Side-chain changes in a nanobody against a YhgA-like transposase

The target was a YhgA-like transposase from Peptostreptococcaceae, possibly a single domain of it: MDLTKIENLFNEEINFNELKQNTINYIKNLLENYKDTFLIECIDDLPEDMLFKDLDIEYNRTEIILNKDCKAKPSFRLVFKLINPITEDPLYIYEVEYNNSGEFSDEFLIDYYKSF

The starting nanobody, numbered sequentially along its chain, was: QVQLVESGGGLVQAGGTLKLSCAASGSTSNIYRMAWYRQAPGKQRELVASINDKGRPFYADSVKGRFTISKDNAENTLYLRMNSLKPEDTAVYYCKANANINGYNPSYWGQGTQVTVSS

Backbone model:
Amino acid sequence: MDLTKIENLFNEEINFNELKQNTINYIKNLLENYKDTFLIECIDDLPEDMLFKDLDIEYNRTEIILNKDCKAKPSFRLVFKLINPITEDPLYIYEVEYNNSGEFSDEFLIDYYKSF
Amino acid sequence: QVQLVESGGGLVQAGGTLKLSCAASGSTSNIYRMAWYRQAPGKQRELVASINDKGRPFYADSVKGRFTISKDNAENTLYLRMNSLKPEDTAVYYCKANANINGYNPSYWGQGTQVTVSS
Repeated sequence: MDLTKIENLFNEEINFNELKQNTINYIKNLLENYKDTFLIECIDDLPEDMLFKDLDIEYNRTEIILNKDCKAKPSFRLVFKLINPITEDPLYIYEVEYNNSGEFSDEFLIDYYKSF
Repeated sequence: QVQLVESGGGLVQAGGTLKLSCAASGSTSNIYRMAWYRQAPGKQRELVASINDKGRPFYADSVKGRFTISKDNAENTLYLRMNSLKPEDTAVYYCKANANINGYNPSYWGQGTQVTVSS
């Protein structure tokens, strides 16, 4: 079994490099406009003098969700770290979910420590 | 698994008040955020209000000052109190819950409740 062959086919099918960059651009816009988004829920959790727009976005991994209950179609998520640019410590995991057709379907902001 | 059941929708005249409820059941201890979304015919589903596990809310600009989100943790029930309703608030309102289970981050949706605001 060679999962690299599966990875290559998946990345070609979704046009991975383009999708990743588009997703990063989406997250950048969300962080820049955080006051108008759900991110305002977490503003007091950031270090003093730090804003969401200051965070670095680092691609972490892709998760493919297969064999779902009730014959639901597959989906996948692009997973990123949101990183303090001064300390280089990750503060959050940001996940963007795409459905079986490659369309945006959901997103999640998770405290980095809860992701373990 | 988490099940979400919305209630409290209905027909109301402009300027009126409604209170929506979303009862959560099942494995609810891992829920860290709940939200109300709405979808009007022919439009995309949009976030209306949300609340995290610290009780901190977010409100869309279109509803600030008119809507109040709250959660009763003892009853595992999310509420949306909607005051000063406008015809533009007419939509199906959906409850959503975000959970974290050992790094798995599912979301759960209710089936929706209709709100209709007549002029």

Nothing was measured experimentally; all structures and binding effects are computational predictions.

The first variant, S107R in CDR3, was predicted to be a large regression from the starting design. Ser107 had hydrogen-bonded to target Asp106 and rested against target Phe108. With arginine, the binder could not be placed reliably, which suggested that the long side chain did not fit despite its complementary charge.

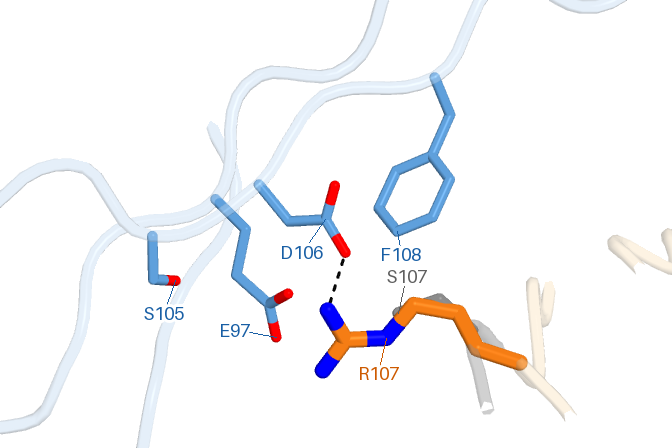
S107R near target Glu97, Ser105, Asp106 and Phe108, with the old side chain gray, the new one orange and target residues blue. These views use one predicted model apiece and draw its polar contacts as dashes; the text follows the consensus of the predictions, so the two can differ.

Y32R in CDR1 gave what was expected to be a much worse binder. Tyr32 had only grazed target Phe108, Leu109, Ile110 and Lys114, yet no dependable complex emerged with arginine. A positive charge may have been unwelcome beside this largely hydrophobic patch.

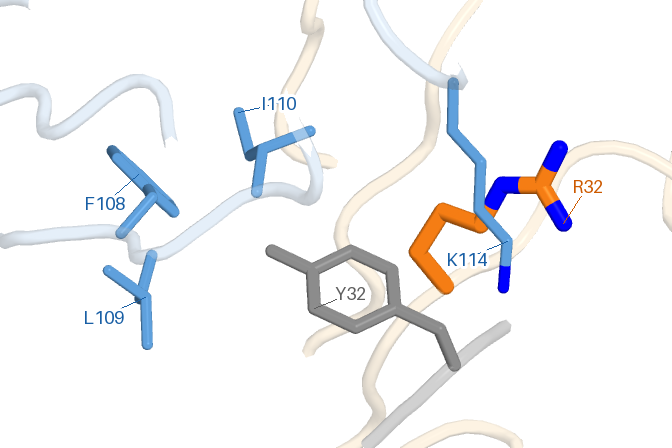
Y32R beside target Phe108, Leu109, Ile110 and Lys114.

In the model, S107N appeared to leave the nanobody far worse at binding. Asparagine can form hydrogen bonds as serine does, but its amide takes more room, a possible problem next to target Asp106 and Phe108. The binding arrangement became uncertain, and the starting design remained the running best.

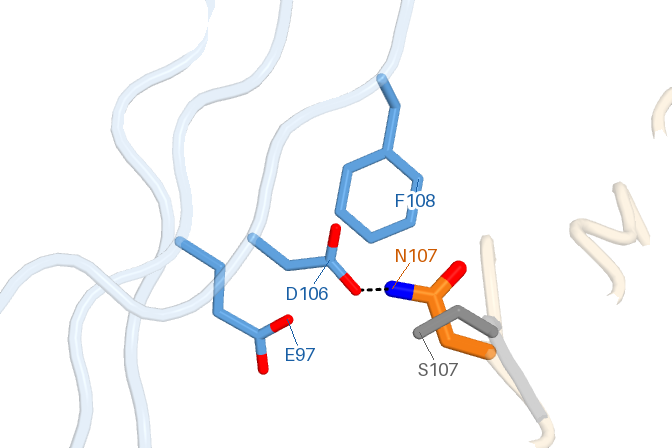
S107N with target Glu97, Asp106 and Phe108.

Predicted affinity improved with P106E in CDR3. Pro106 had brushed target Arg77, whereas the glutamate brushed target Phe108 and formed no salt bridge. Nearby, binder Asn100 settled against target Ile110, and binder Asn105 shifted its packing from Ile110 to Phe108, so the benefit may have come from a loop adjustment. This variant became the running best.

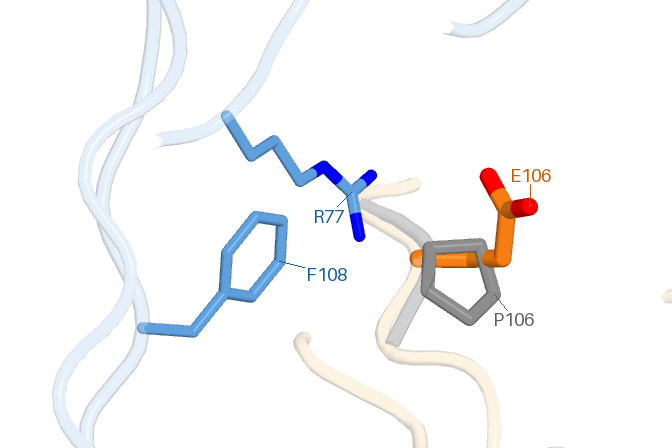
P106E with target Arg77 and Phe108.

With E106A, the binder was computed to perform much like the running best. Alanine made the same glancing contact with target Phe108, and binder Tyr104 gained packing against target Arg77. Since the charge seemed dispensable, the earlier gain probably came from removing proline, which restricts the backbone. Glu106 was retained.

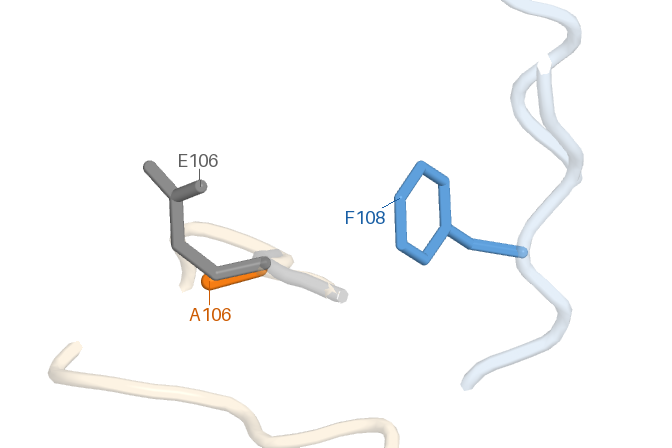
E106A next to target Phe108.

Y32R, now tried with Glu106 present, was again a large predicted regression. The light contacts of tyrosine with target Phe108, Leu109 and Ile110 disappeared, and arginine found no lasting partner. Packing in CDR3 rearranged, with binder Asn100 leaving target Ile110, and binder Arg56 came away from target Asp44.

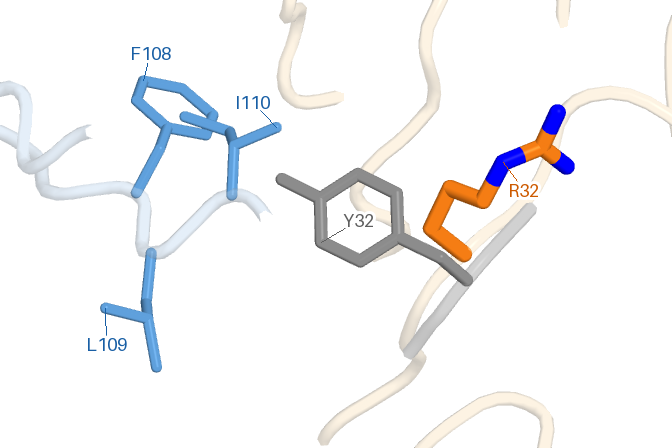
Y32R with target Phe108, Leu109 and Ile110.

D53L in CDR2 probably made a worse binder, according to the prediction. Asp53 had formed a salt bridge with target Lys114, whereas leucine, similar in shape but uncharged, held no stable contact. Binder Arg56 also switched its salt bridge from target Asp45 to Asp44. The missing charge pair at position 53 was the simplest explanation.

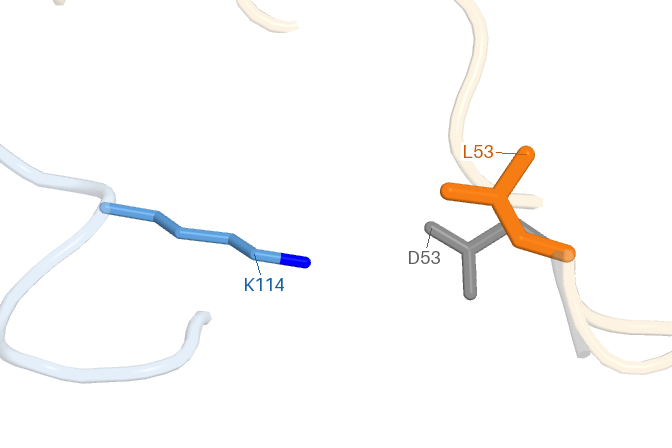
D53L near target Lys114.

S107N, repeated on the Glu106 design, appeared to leave modelled binding far weaker. Asparagine kept both the hydrogen bond to target Asp106 and the packing against target Phe108, although binder Arg33 lost its packing against target Glu41. These contacts did not readily explain so large a drop.

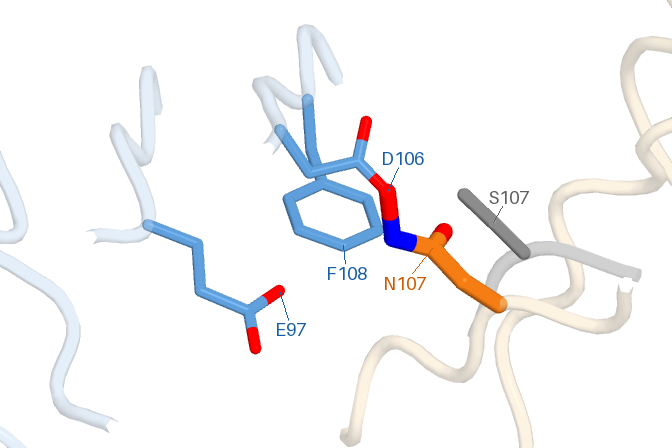
S107N among target Glu97, Asp106 and Phe108.

Predicted affinity was compromised by R33K in CDR1. Arg33 had lain against target Phe38 and Glu41 while forming a salt bridge with the latter. Lysine preserved the bridge but lost the packing, suggesting that the broad, flat guanidinium group of arginine supplied something that charge alone could not.

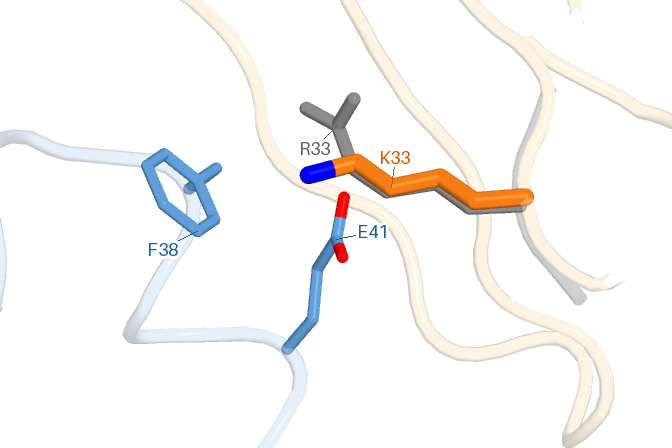
R33K with target Phe38 and Glu41.

With S50D in CDR2, the binder was predicted to underperform the running best by a wide margin. A hydroxyl that had hydrogen-bonded to target Glu41 became a carboxylate close to that same negative charge. The likely repulsion seemed to disturb neighbors too: binder Arg33 lost its packing against Glu41, and binder Asn52 lost its hydrogen bond to that residue's backbone.

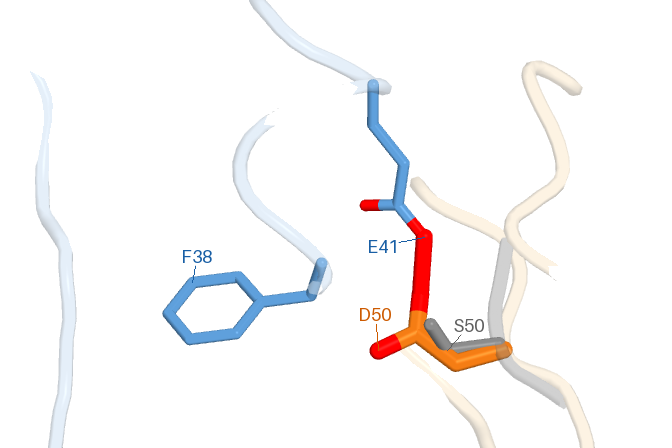
S50D near target Phe38 and Glu41.

N100D in CDR3 was a computed regression from the running best. Asn100 had rested on target Ile110, while aspartate merely skimmed target Lys114 without forming a salt bridge. Binder Asn105 also lost its hydrogen bond to target Glu95. A charged group is costly to remove from water, which may have kept it off the isoleucine.

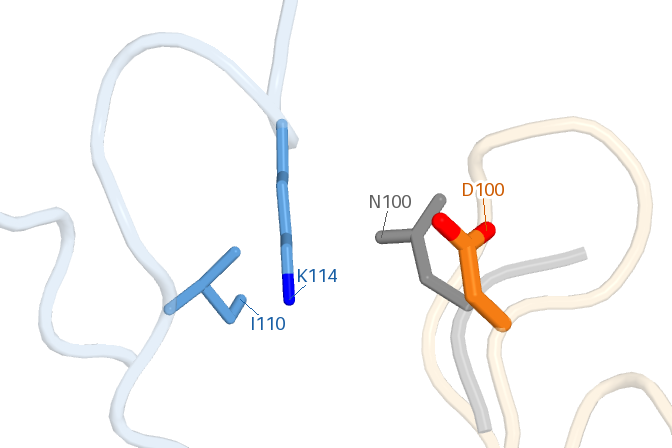
N100D with target Ile110 and Lys114.

Y32M yielded what was expected to be a worse binder. Although hydrophobic, methionine did not maintain the light contacts of tyrosine with target Phe108, Leu109 and Ile110. As with arginine here, binder Asn100 lost its packing against Ile110, hinting that a rigid ring helped to position CDR3.

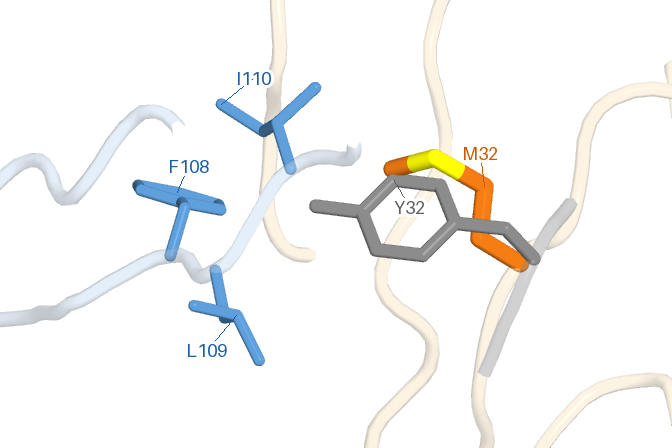
Y32M beside target Phe108, Leu109 and Ile110.

In the model, D53W appeared to make binding much worse. Like leucine, tryptophan gave up the salt bridge to target Lys114 and made no persistent contact in return. Binder Phe58 and Asn100 also lost their packing against target Glu41 and Ile110, respectively, so the bulky ring may have added disruption to the loss of charge.

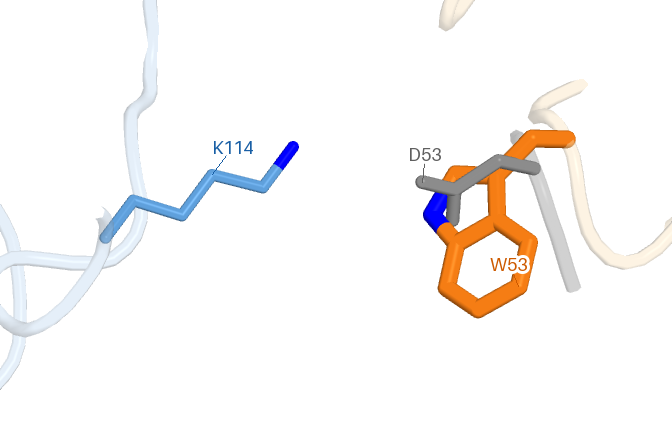
D53W near target Lys114.

Predicted affinity fell with R33M. Methionine only grazed target Glu41, losing the salt bridge there as well as the packing against target Phe38. Together with the lysine variant, this suggested that the site favored both the charge and the shape of arginine.

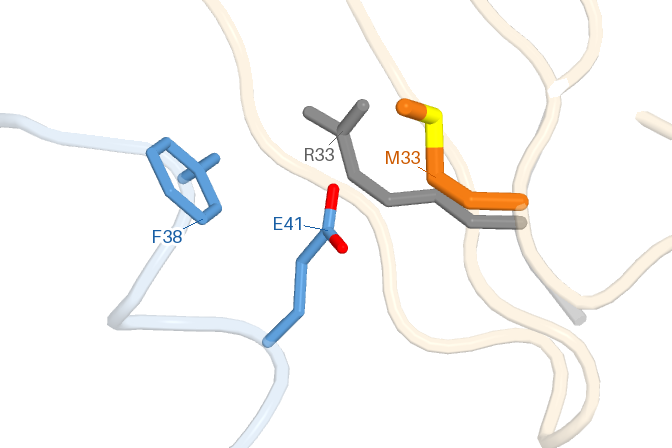
R33M with target Phe38 and Glu41.

With N105R in CDR3, the binder was predicted to outperform the running best by a wide margin. Arginine kept the backbone hydrogen bond to target Arg77 and replaced the hydrogen bond to target Glu95 with a salt bridge. Its packing extended from target Phe108 to Ile110 and Ser115, and it hydrogen-bonded to the Ser115 backbone. Binder Asn100 also gained a hydrogen bond to the backbone of target Lys114. These gains apparently outweighed the nearby positive charge of target Arg61 and the loss of the bridge between binder Asp53 and Lys114. The change joined P106E in the running best.

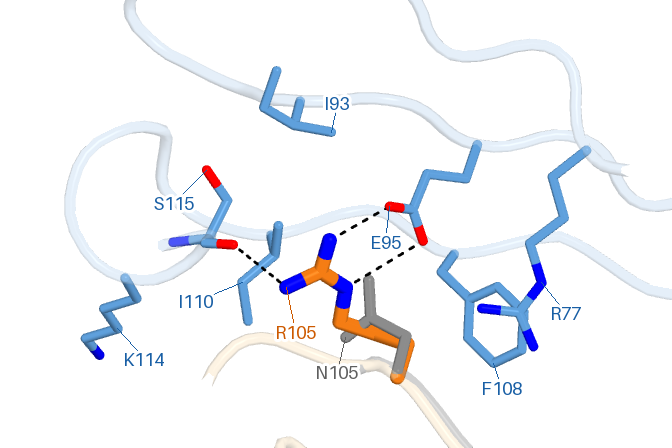
N105R among target Arg77, Ile93, Glu95, Phe108, Ile110, Lys114 and Ser115.

E106P, which restored the original proline, was a large predicted regression. Glu106 had made only slight contact with target Phe108, yet with proline no reliable complex was obtained. This fitted the idea of a backbone effect, perhaps one that prevented the adjacent Arg105 from reaching its partners.

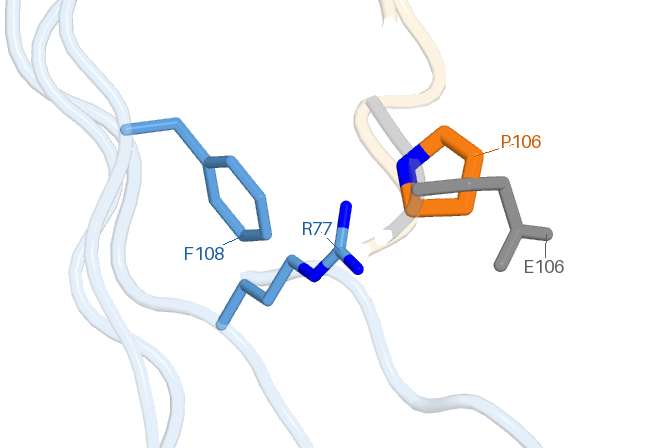
E106P laid onto the earlier design's pose, with target Arg77 and Phe108.

R105Y probably made a much worse binder, by the computed comparison. Tyrosine retained the backbone hydrogen bond to target Arg77 and the packing against target Phe108 and Ile110, but lost the Glu95 salt bridge and the Ser115 contacts. Binder Asn100 also lost its hold on target Ile110 and Lys114. Covering the hydrophobic surface was apparently not enough.

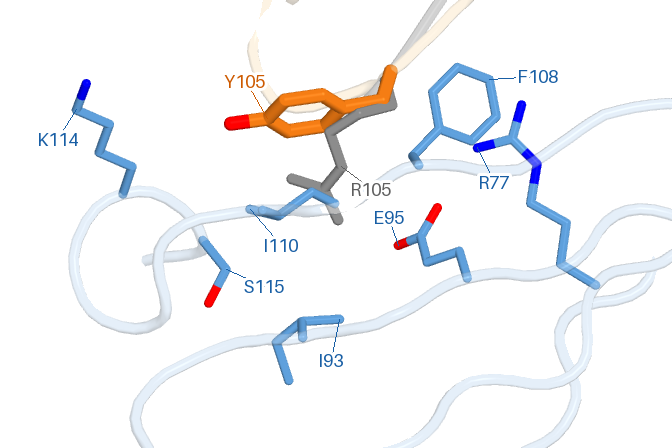
R105Y among target Arg77, Ile93, Glu95, Phe108, Ile110, Lys114 and Ser115.

In the model, Y32F appeared to leave binding about the same. Phenylalanine sat against target Ile110, which tyrosine had only brushed, and binder Asn98 gained packing against target Phe108. Given the arginine and methionine variants, the ring seemed to matter and the hydroxyl did not. Tyr32 was kept.

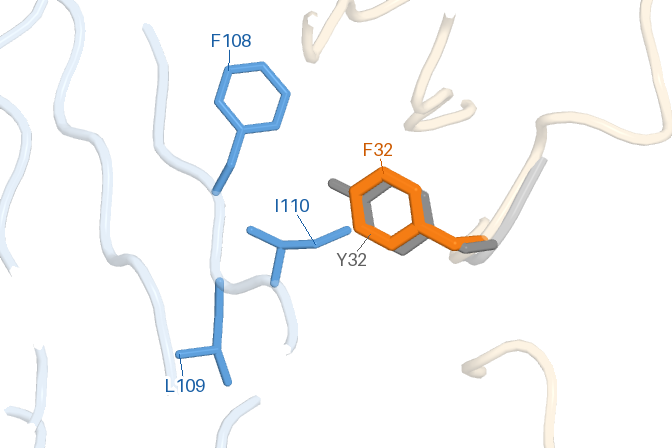
Y32F beside target Phe108, Leu109 and Ile110.

Predicted affinity was essentially unaltered by Y104F in CDR3. Both rings lay against target Arg77, and phenylalanine also reached target Ile65. The added contact brought no clear benefit, so Tyr104 stayed.

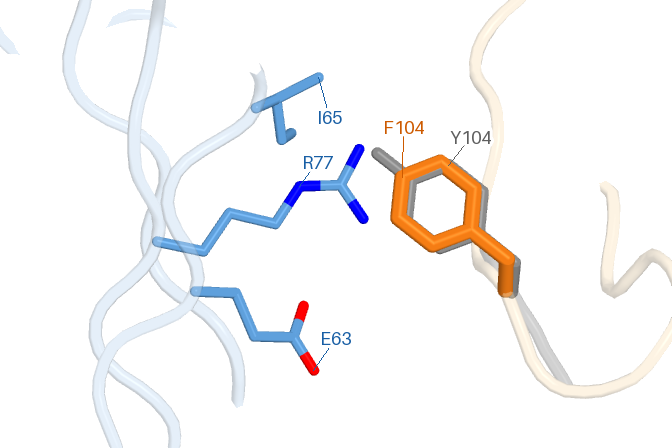
Y104F with target Glu63, Ile65 and Arg77.

The best design overall carried N105R/P106E and was predicted to bind far better than the start, with a confidently modelled interface: QVQLVESGGGLVQAGGTLKLSCAASGSTSNIYRMAWYRQAPGKQRELVASINDKGRPFYADSVKGRFTISKDNAENTLYLRMNSLKPEDTAVYYCKANANINGYRESYWGQGTQVTVSS

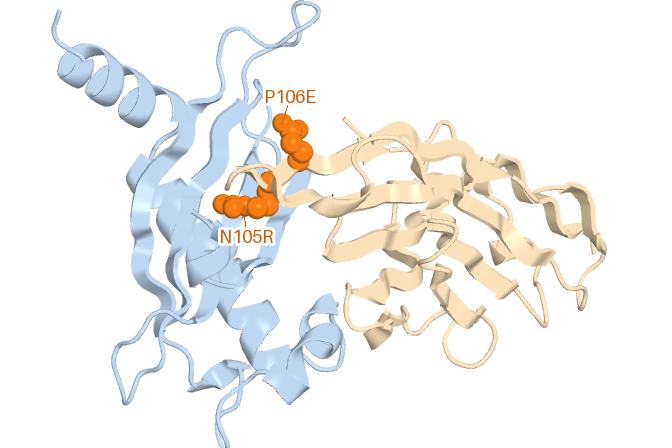
The whole final complex, with the target pale blue, the binder pale orange and the side chains changed by N105R/P106E as orange spheres.

For this target, the predictions favored arginine at binder position 105, long enough to lie across target Phe108 and Ile110 while pairing with Glu95 and reaching the Ser115 backbone. Next to it, they favored leaving proline out of position 106, where glutamate and alanine had performed alike. They also preferred a small serine at 107 facing target Asp106, a neutral asparagine at 100 and an aromatic ring at 32, while either tyrosine or phenylalanine served at 104.

Around Glu41 in the target's helix, the predictions favored arginine at binder position 33 and serine at 50. Binder Asn52, Lys54, Arg56 and Phe58 completed that patch, and binder Lys96 paired with target Asp106, though none of these was varied. Aspartate was preferred to hydrophobic residues at 53, but only tested before Arg105 arrived and the Asp53 bridge was lost. The changes to avoid, by these predictions, were acids at 50 or 100, larger side chains at 107, flexible chains in place of the ring at 32, and replacements at 33 or 105 that kept only part of arginine's combination of charge and packing.